The target is a bacterial carboxypeptidase regulatory-like domain-containing protein.

Target sequence: MLVMLVAVPVLSRAESPERAPPGVFIGTVIGVKSGEPVPDVAVIATSPSFSGERGAVTDEQGRYRLPMLPAGTYTLRFEHPDFNTYSRSDILLRANRTVRVKVELLELPPPPPPPDPAIVKQTRK

Starting nanobody, numbered sequentially along the chain: QLQLVESGGGLVQAGGSMRLSCAASGSISLFTLGWHRQAPGKQRELVAAISDESTEYDDSVKGRFTISRDNTKNTVYLQMNSLKVEDTAVYYCARGLIGGIKLPYWGQGTQVTVSS

A model of the two together, with the target as the first chain:
């Protein structure tokens, strides 16, 4: 008699939870020229003390939170398509500490629209 | 600033295959990546997208196109099989925001021409 055990996959994150160190980055991002909060900024954390990257995105008030980070020395990179990319290095994060990093991003000129490849082919020479 | 450079386009006969590549100047591991295309006289449309654990395809390319990426090379690929004349377009690589479906970064494009 064949008994078929169907394992129901448990919905979980891609990597196993590890003991979470309680280091945190928080902060805000504003535009240099506008003085206004910048939403949708990618905030990317790297450190020699671990492999990979950790990320967050700013909310409509330009606020971000990067929780549960191991102690170490960090670089934070701030990316948004309408602003110059900015990085701040050598940020020490100790266990059980929250470090606030406020950032001002310089606005880029509006990007040109992508080329429209169709118009050239549709005209007679 | 982030740059995306597409390559691998060109001329191919219908029924043929082609692989597009997109090299990013920065890390791609946390982001959604995608390919868009714009055929003559049409609006740009999403063709395929890839995130950490999922892929999505436009219905017109399902089963024929495969998106993939190599995070160590900061490169995303589009394998295109069983190409049709209707696939003729400029193909643009795009990178999104962390956890978002918007893909606001794009390259200059590579032309794919499928002849009958």
């Amino acid at each position: 008699m064949l008994v078929m055990l169907v394992a129901v996959p448990v919905l979980s994150r891609a990597e196993s939870p590890e003991r979470a160190p309680p280091g945190v980055f928080i902060g805000t991002v504003i535009g240099v020229k506008s003085g206004e909060p910048v939403p949708d900024v990618a905030v990317i954390a790297t450190s020699p003390s671990f492999s990979g990257e950790r990320g967050a995105v700013t909310d409509e008030q330009g606020r971000y939170r990067l929780p549960m980070l191991p102690a170490g020395t960090y670089t934070l990179r701030f990316e948004h398509p309408d602003f110059n990319t900015y990085s701040r290095s050598d940020i020490l994060l100790r266990a059980n500490r929250t470090v606030r990093v406020k950032v001002e991003l310089l606005e880029l000129p509006p990007p040109p629209p992508p080329p429209d490849p169709a118009i050239v082919k549709q005209t007679r020479k | 600033q982030l740059q995306l450079v597409e390559s691998g386009g060109g001329l191919v006969q219908a029924g043929g295959s082609m692989r597009l590549s997109c090299a990013a100047s920065g890390s791609i591991s946390l982001f959604t990546l995608g390919w868009h295309r714009q055929a003559p006289g049409k609006q740009r449309e999403l063709v395929a997208a890839i995130s950490d654990e999922s892929t999505e395809y436009d219905d017109s390319v399902k089963g024929r196109f495969t998106i993939s990426r190599d995070n160590t090379k900061n490169t995303v690929y589009l394998q295109m099989n069983s190409l049709k004349v209707e696939d003729t377009a400029v193909y643009y690589c795009a990178r999104g925001l962390i956890g978002g479906i918007k893909l606001p970064y794009w390259g200059q494009g590579t032309q794919v021409t499928v002849s009958s």

Every structure and binding outcome here is a computed prediction rather than a measurement.

## Variant 1: S27M, R95I, I98R and Y105F

Problem: The binder's S27 hydrogen-bonds to target E53, and its R95 forms a salt bridge with target E79. I98 rests on target A42, G55 and V57, while Y105 lies against target H80 and P81 and hydrogen-bonds to the H80 backbone. What happens with S27M, R95I, I98R and Y105F together?

Solution: Predicted binding is reduced, so the starting design remains the incumbent, the best so far. The variant cannot be placed reliably on the target. Removing the groups behind three polar interactions is a plausible cause, though no one substitution can be blamed.

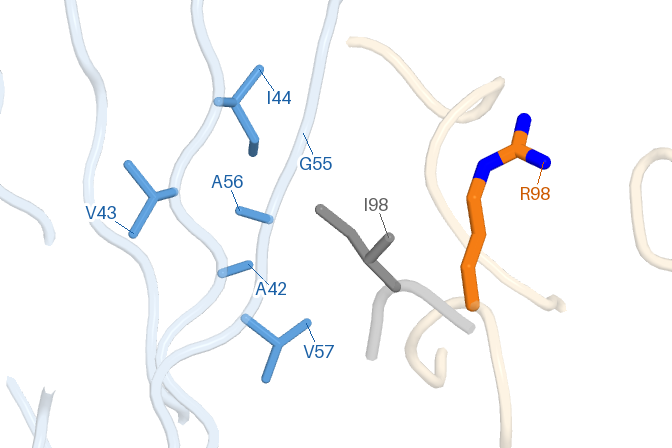
I98R is overlaid on the incumbent's pose, with the old side chain gray, the new one orange, and target residues including A42, G55 and V57 blue. Dashes in these pictures mark polar contacts in a single prediction; a bond that most other predictions lack is treated as absent in the text.

## Variant 2: S27D and L30T

Problem: In the binder's CDR1 loop, S27 hydrogen-bonds to target E53, and L30 sits against target I44 and E53. How does the pair S27D and L30T fare?

Solution: It scores below the incumbent, and no convincing complex emerges. Aspartate would put a negative charge beside the target's glutamate, and threonine offers target I44 less hydrocarbon surface than leucine does. Either could account for the loss.

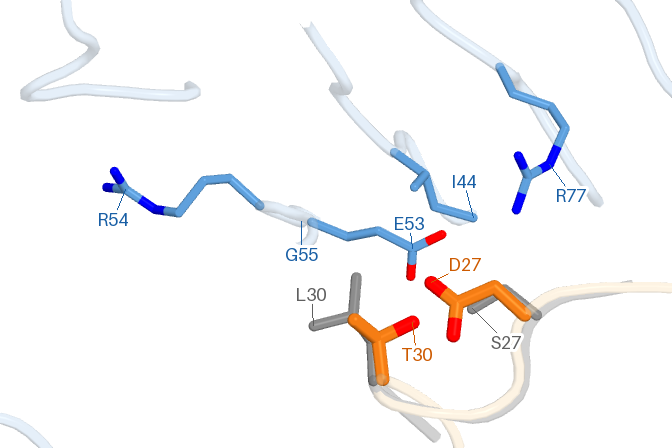
L30T and S27D are laid onto the incumbent's pose near target I44, E53 and R54.

## Variant 3: L30I, I98T, G100N and P104A

Problem: Binder L30 contacts target I44 and E53. In CDR3, I98 covers target A42, G55 and V57, G100 has no consistent partner, and P104 grazes target P81. What do L30I, I98T, G100N and P104A do?

Solution: The variant is predicted to bind better, and all four substitutions carry forward. I30 keeps both of leucine's partners, while T98, N100 and A104 only brush target V57, D40 and P81, respectively. These contacts do not explain the gain, and a group can succeed without every member helping.

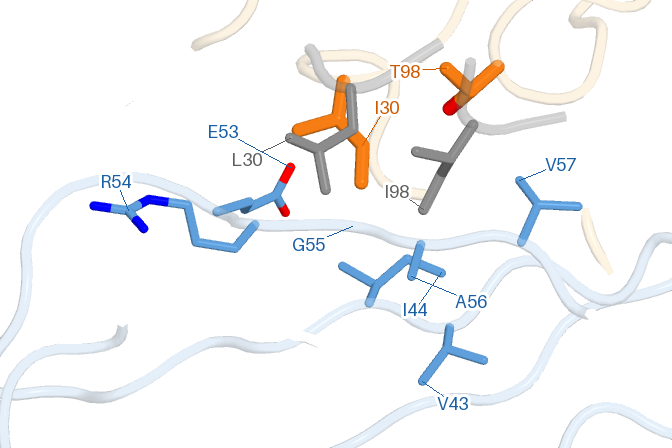
L30I and I98T are shown with target I44, E53, G55 and V57.

## Variant 4: L97I and Y105L

Problem: Binder L97 leans on target D40. Y105 contacts target P81 and hydrogen-bonds to the backbone of target H80. Where do L97I and Y105L leave the design?

Solution: The calculation disfavors the pair. I97 reaches target D40 and V57, and L105 still meets target P81 but loses the hydrogen bond. The binder shifts, picking up contacts with target G55, E79 and N84. However, its I30 leaves target E53, its F31 leaves target I44, and its Q1 loses a hydrogen bond to the target F83 backbone. The new contacts apparently fail to repay those lost.

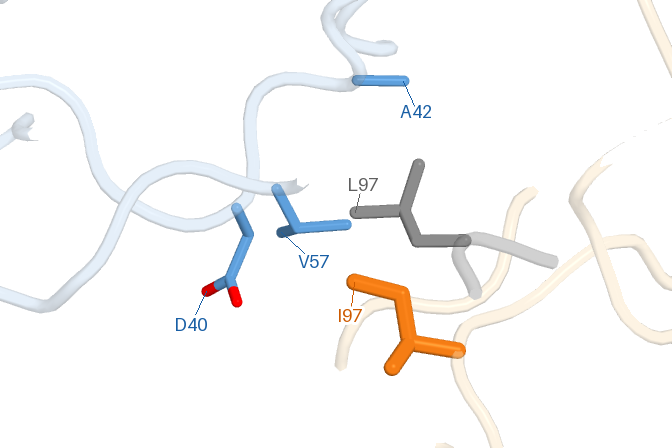
L97I appears beside target D40, A42 and V57.

## Variant 5: L103I

Problem: L103, in the binder's CDR3, lies against target D40 and H80. L103I keeps the side chain's size but moves its branch closer to the backbone. Does that matter?

Solution: Predicted binding is improved, making this the new incumbent. The pose adjusts, and I103 touches target P81 as well as D40 and H80. Since the two side chains are similarly hydrophobic, a better fit of shape is the likely reason.

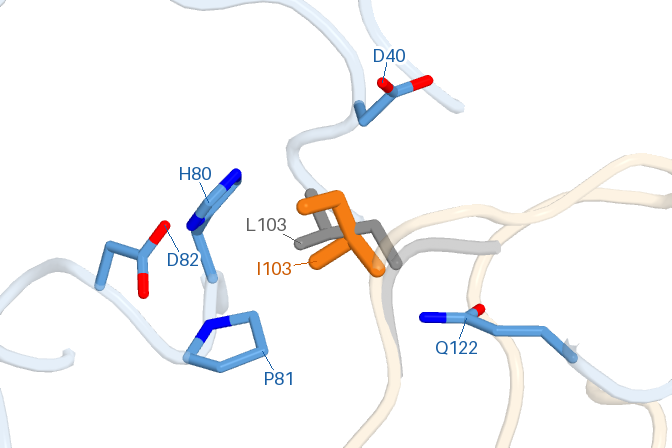
L103I is shown with target D40, H80 and P81.

## Variant 6: E53G

Problem: The binder has its own E53, in CDR2, which makes no lasting contact with the target. What is the effect of removing that side chain with E53G?

Solution: Predicted binding is essentially unchanged, and the incumbent keeps its glutamate. Although the pose moves, glycine finds no partner either, suggesting that this side chain contributes little to the interface.

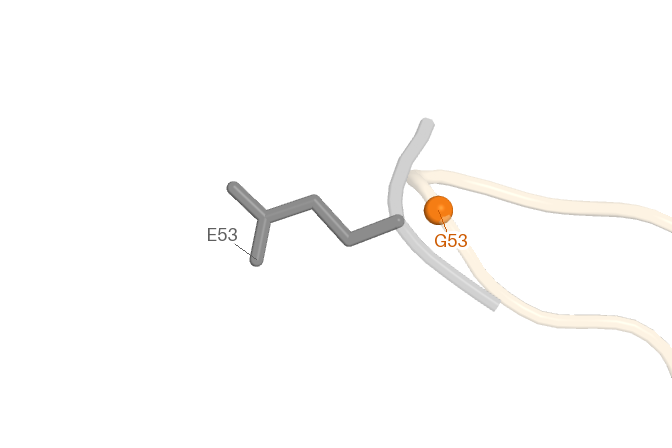
The binder's E53G is shown with no target residue near enough to draw.

## Variant 7: I30E

Problem: Binder I30 nestles against target I44 and E53. How does the design respond to the negative charge of I30E?

Solution: It scores far below the incumbent, with no dependable binding pose. Glutamate is probably a poor neighbor for both target residues: it is costly to strip of water beside the nonpolar I44, and it shares the charge of E53.

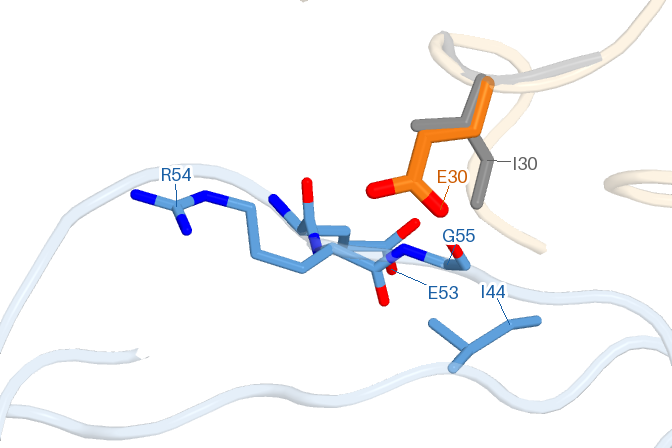
I30E is superimposed on the incumbent's pose beside target I44, E53, R54 and G55.

## Variant 8: F31N

Problem: Next along CDR1, the binder's F31 covers target A42 and I44. What follows when F31N exchanges its ring for a small amide?

Solution: Predicted binding is sharply reduced, and the binder's placement becomes uncertain. Target A42 and I44 form a nonpolar patch on a strand, which asparagine is probably too small and too polar to cover.

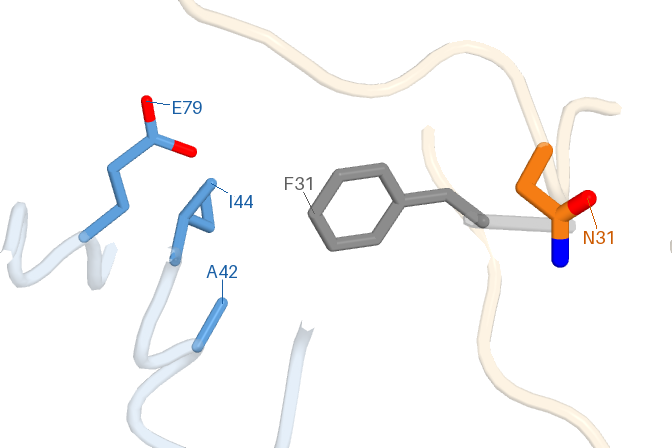
F31N is laid onto the incumbent's pose near target A42, I44 and E79.

## Variant 9: F31N, G34H, N100F and I103L

Problem: Binder F31 contacts target A42 and I44, and I103 contacts target D40, H80 and P81. The binder's G34 and N100 have no regular partners. How does F31N fare in the company of G34H, N100F and I103L?

Solution: The combination is strongly disfavored and gives no trustworthy complex. F31N was enough for a large loss alone, and I103L reverses an earlier gain. Whatever the other two substitutions contribute, they do not compensate.

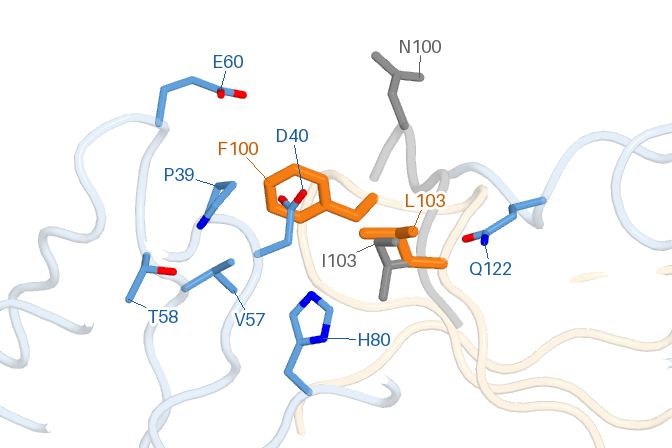
I103L and N100F are overlaid on the incumbent's pose, with target D40, V57 and H80 among the residues drawn.

## Variant 10: Y105K

Problem: The binder's Y105 rests on target H80 and P81 and hydrogen-bonds to the H80 backbone. Y105K substitutes a flexible, positively charged hydrogen-bond donor. What is the result?

Solution: The variant is predicted to bind much worse, and its position on the target is unresolved. Tyrosine likely suits this target loop because its rigid ring provides a packing surface while holding the hydroxyl in place. Neither lysine nor the leucine of variant 4 offers that combination.

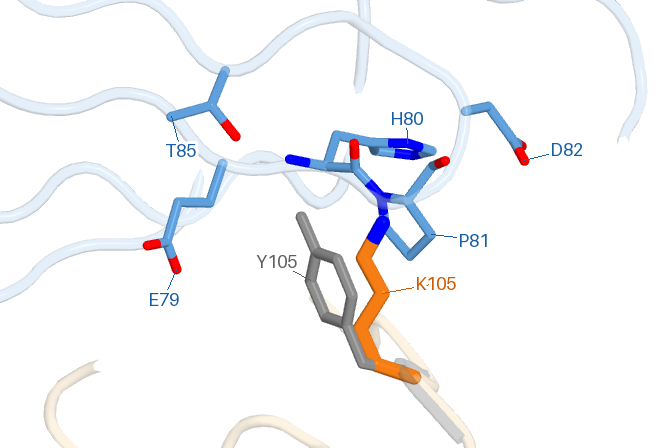
Y105K is placed on the incumbent's pose beside target E79, H80 and P81.

## Variant 11: A104H

Problem: Binder A104 makes only glancing contact with target P81. What does the larger side chain of A104H do?

Solution: It scores below the incumbent. H104 presses against target D40 and P81, and in the shifted pose binder Q1 meets target L108 while K102 forms a salt bridge with target D40. Meanwhile, binder I103 loses target H80 and P81. Histidine may win its contacts by displacing a more useful neighbor.

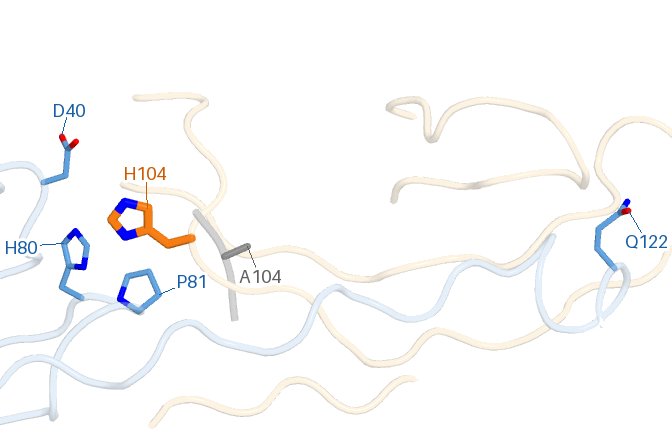
A104H appears with target D40, H80, P81 and Q122.

## Variant 12: G34T, E56Q, G99Q and N100Q

Problem: The binder's G34 in CDR1, E56 in CDR2, and G99 and N100 in CDR3 all lack stable target contacts. What comes of G34T, E56Q, G99Q and N100Q?

Solution: Predicted binding is greatly reduced. None of the new residues engages the target, yet the pose changes. As in variant 11, binder K102 gains a salt bridge to target D40 while I103 leaves target H80 and P81. Replacing a glycine may alter loop shape, but the responsible substitution is unknown.

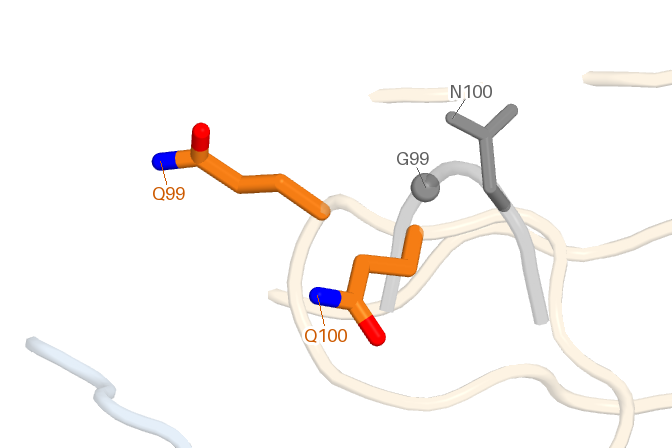
G99Q and N100Q are shown with the incumbent laid onto the new pose and no target residue within drawing range.

## Variant 13: G99W

Problem: Binder G99 has no side chain and no persistent target contact. What happens when G99W installs the largest side chain?

Solution: The variant scores about level with the incumbent and is not adopted. The pose shifts, but tryptophan gains no steady partner. There seems to be room here, so bulk at position 99 is unlikely to explain variant 12.

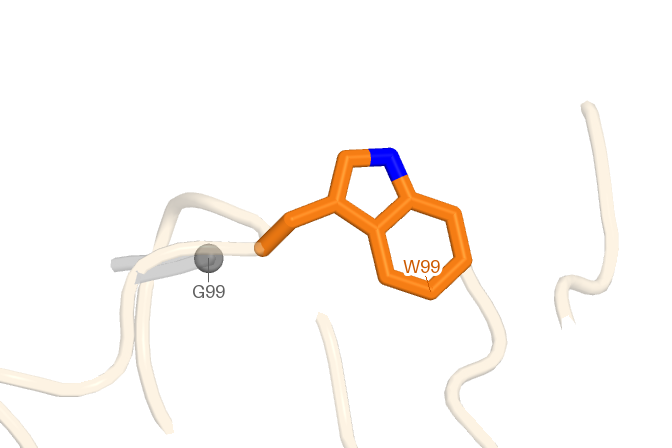
G99W is shown without target residues, as none is close enough.

## Variant 14: I30K

Problem: Binder I30 touches target I44 and the negatively charged target E53. How does a positive charge, introduced by I30K, compare?

Solution: The calculation strongly disfavors it and finds no reliable pose. Both charges have now fared badly at this position, which suggests that nonpolar packing matters more than any attraction to the target's glutamate.

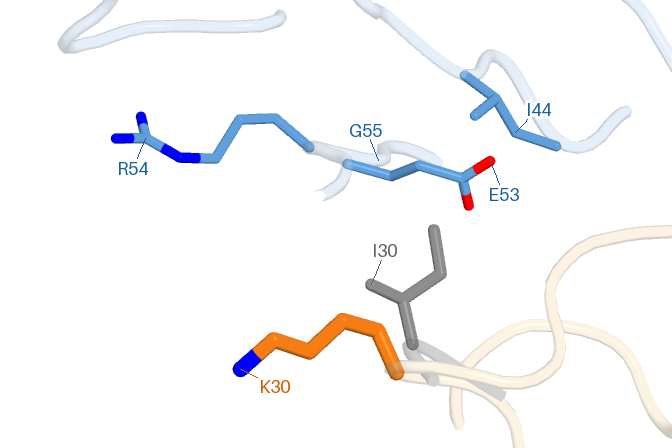
I30K is overlaid on the incumbent's pose next to target I44, E53, R54 and G55.

## Variant 15: S27H, G34T, L97W and K102Y

Problem: Binder S27 hydrogen-bonds to target E53, and L97 lies on target D40 and A42. The binder's G34 and K102 make no consistent contact. How do S27H, G34T, L97W and K102Y perform?

Solution: The variant is predicted to bind far worse, with no well-defined complex. Tryptophan may crowd the target, or histidine may disrupt serine's hydrogen bond. G34T also appeared in variant 12, which makes it a suspect, although it is never tested alone.

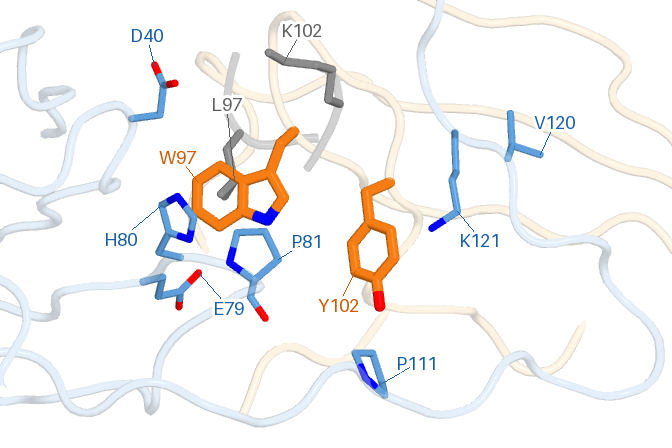
L97W and K102Y are shown with target D40, E79, H80 and P81.

## Variant 16: T32V and G99F

Problem: Neither T32 in the binder's CDR1 nor G99 in its CDR3 holds a contact with the target. What results from making both more hydrophobic with T32V and G99F?

Solution: The pair scores above the incumbent, and both substitutions are kept. The pose moves, but neither V32 nor F99 touches the target consistently. The contacts therefore leave the improvement unexplained, and it may be indirect.

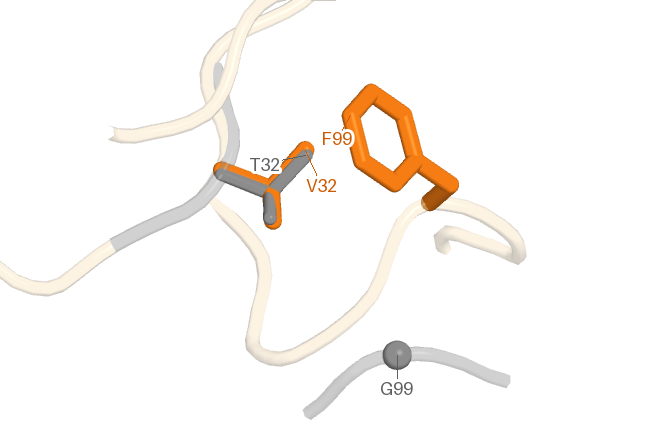
G99F and T32V are shown with the earlier binder laid onto the new pose and no target residue close enough to draw.

## Variant 17: T98I

Problem: Binder T98, inherited from variant 3, now has no stable target contact. What does T98I, a return to the starting residue, do?

Solution: Predicted binding is improved, and the variant becomes the incumbent. I98 settles onto target G55, A56 and V57. As the pose shifts, binder F99 also reaches target V57, while F31 gives up target A42. The larger, nonpolar isoleucine probably covers this strand better than threonine does, so I98T may have been only a passenger in variant 3.

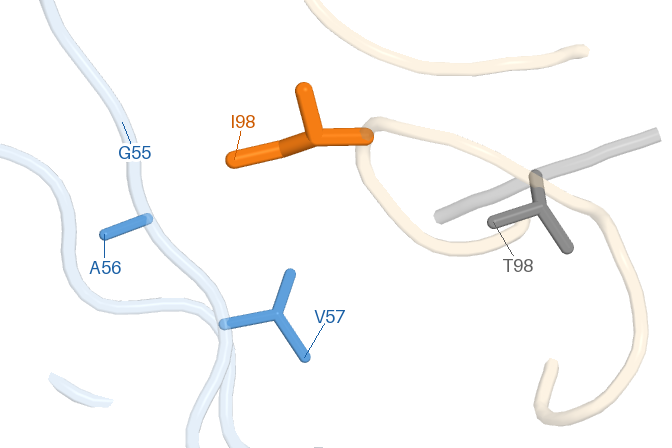
T98I is shown by target G55, A56 and V57, with the earlier binder laid onto the new pose.

## Variant 18: I30V and F99Y

Problem: Binder I30 contacts target I44 and E53, and F99 contacts target V57. I30V removes one carbon, and F99Y adds a hydroxyl. What is their joint effect?

Solution: The variant scores far below the incumbent. V30 keeps target E53 but loses I44, while Y99 stays on target V57. In the altered pose, binder framework residues R44 and Y92 meet target P114, and V90 meets target P117. Valine may be too short to reach target I44, though a cost from the added hydroxyl cannot be excluded.

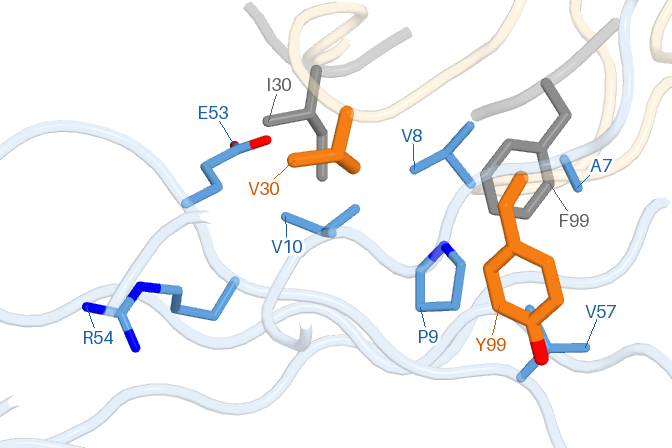
I30V and F99Y appear with target residues including E53, R54 and V57.

## What the predictions favor

The best design overall is variant 17, which is predicted to bind far better than the start and has a confidently modeled interface. It carries L30I, T32V, G99F, G100N, L103I and P104A.

Final sequence: QLQLVESGGGLVQAGGSMRLSCAASGSISIFVLGWHRQAPGKQRELVAAISDESTEYDDSVKGRFTISRDNTKNTVYLQMNSLKVEDTAVYYCARGLIFNIKIAYWGQGTQVTVSS

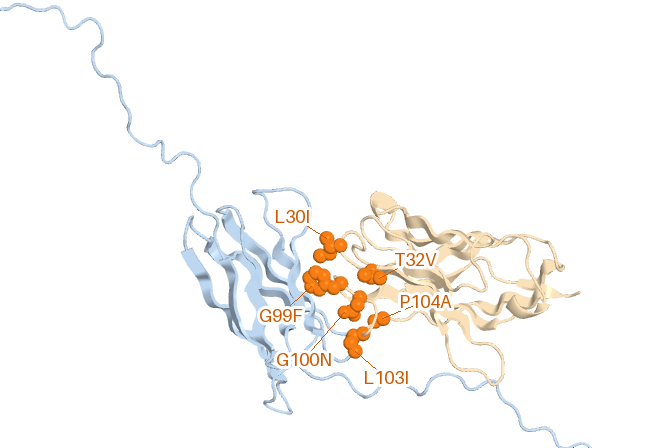
The whole final complex is shown with the target pale blue, the binder pale orange, and side chains that differ from the start as orange spheres.

Along the target's strands, the predictions favor well-fitted hydrophobic side chains. Binder I30 and the aromatic F31 cover target I44, I98 spans target G55 to V57, and F99 adds a contact with target V57. At the target's H80–P81 loop, they prefer isoleucine over leucine at binder position 103, and tyrosine at 105 for its ring and hydroxyl.

The modeled interface also includes binder L97 against target D40, salt bridges from R95 to target E79 and from K102 to target D40, and hydrogen bonds from S27 to target E53 and from Q1 to the target F83 backbone. Positive charges and hydrogen-bond donors plausibly suit those acidic target residues, but no variant isolates their contributions.

The calculations argue against a charge at binder position 30, asparagine at 31, lysine at 105 and histidine at 104. With less certainty, since these came in combinations, they also discourage shortening I30 or replacing G34. Above all, they favor keeping binder positions 30, 31, 98, 103 and 105 seated on the target over adding contacts that dislodge them.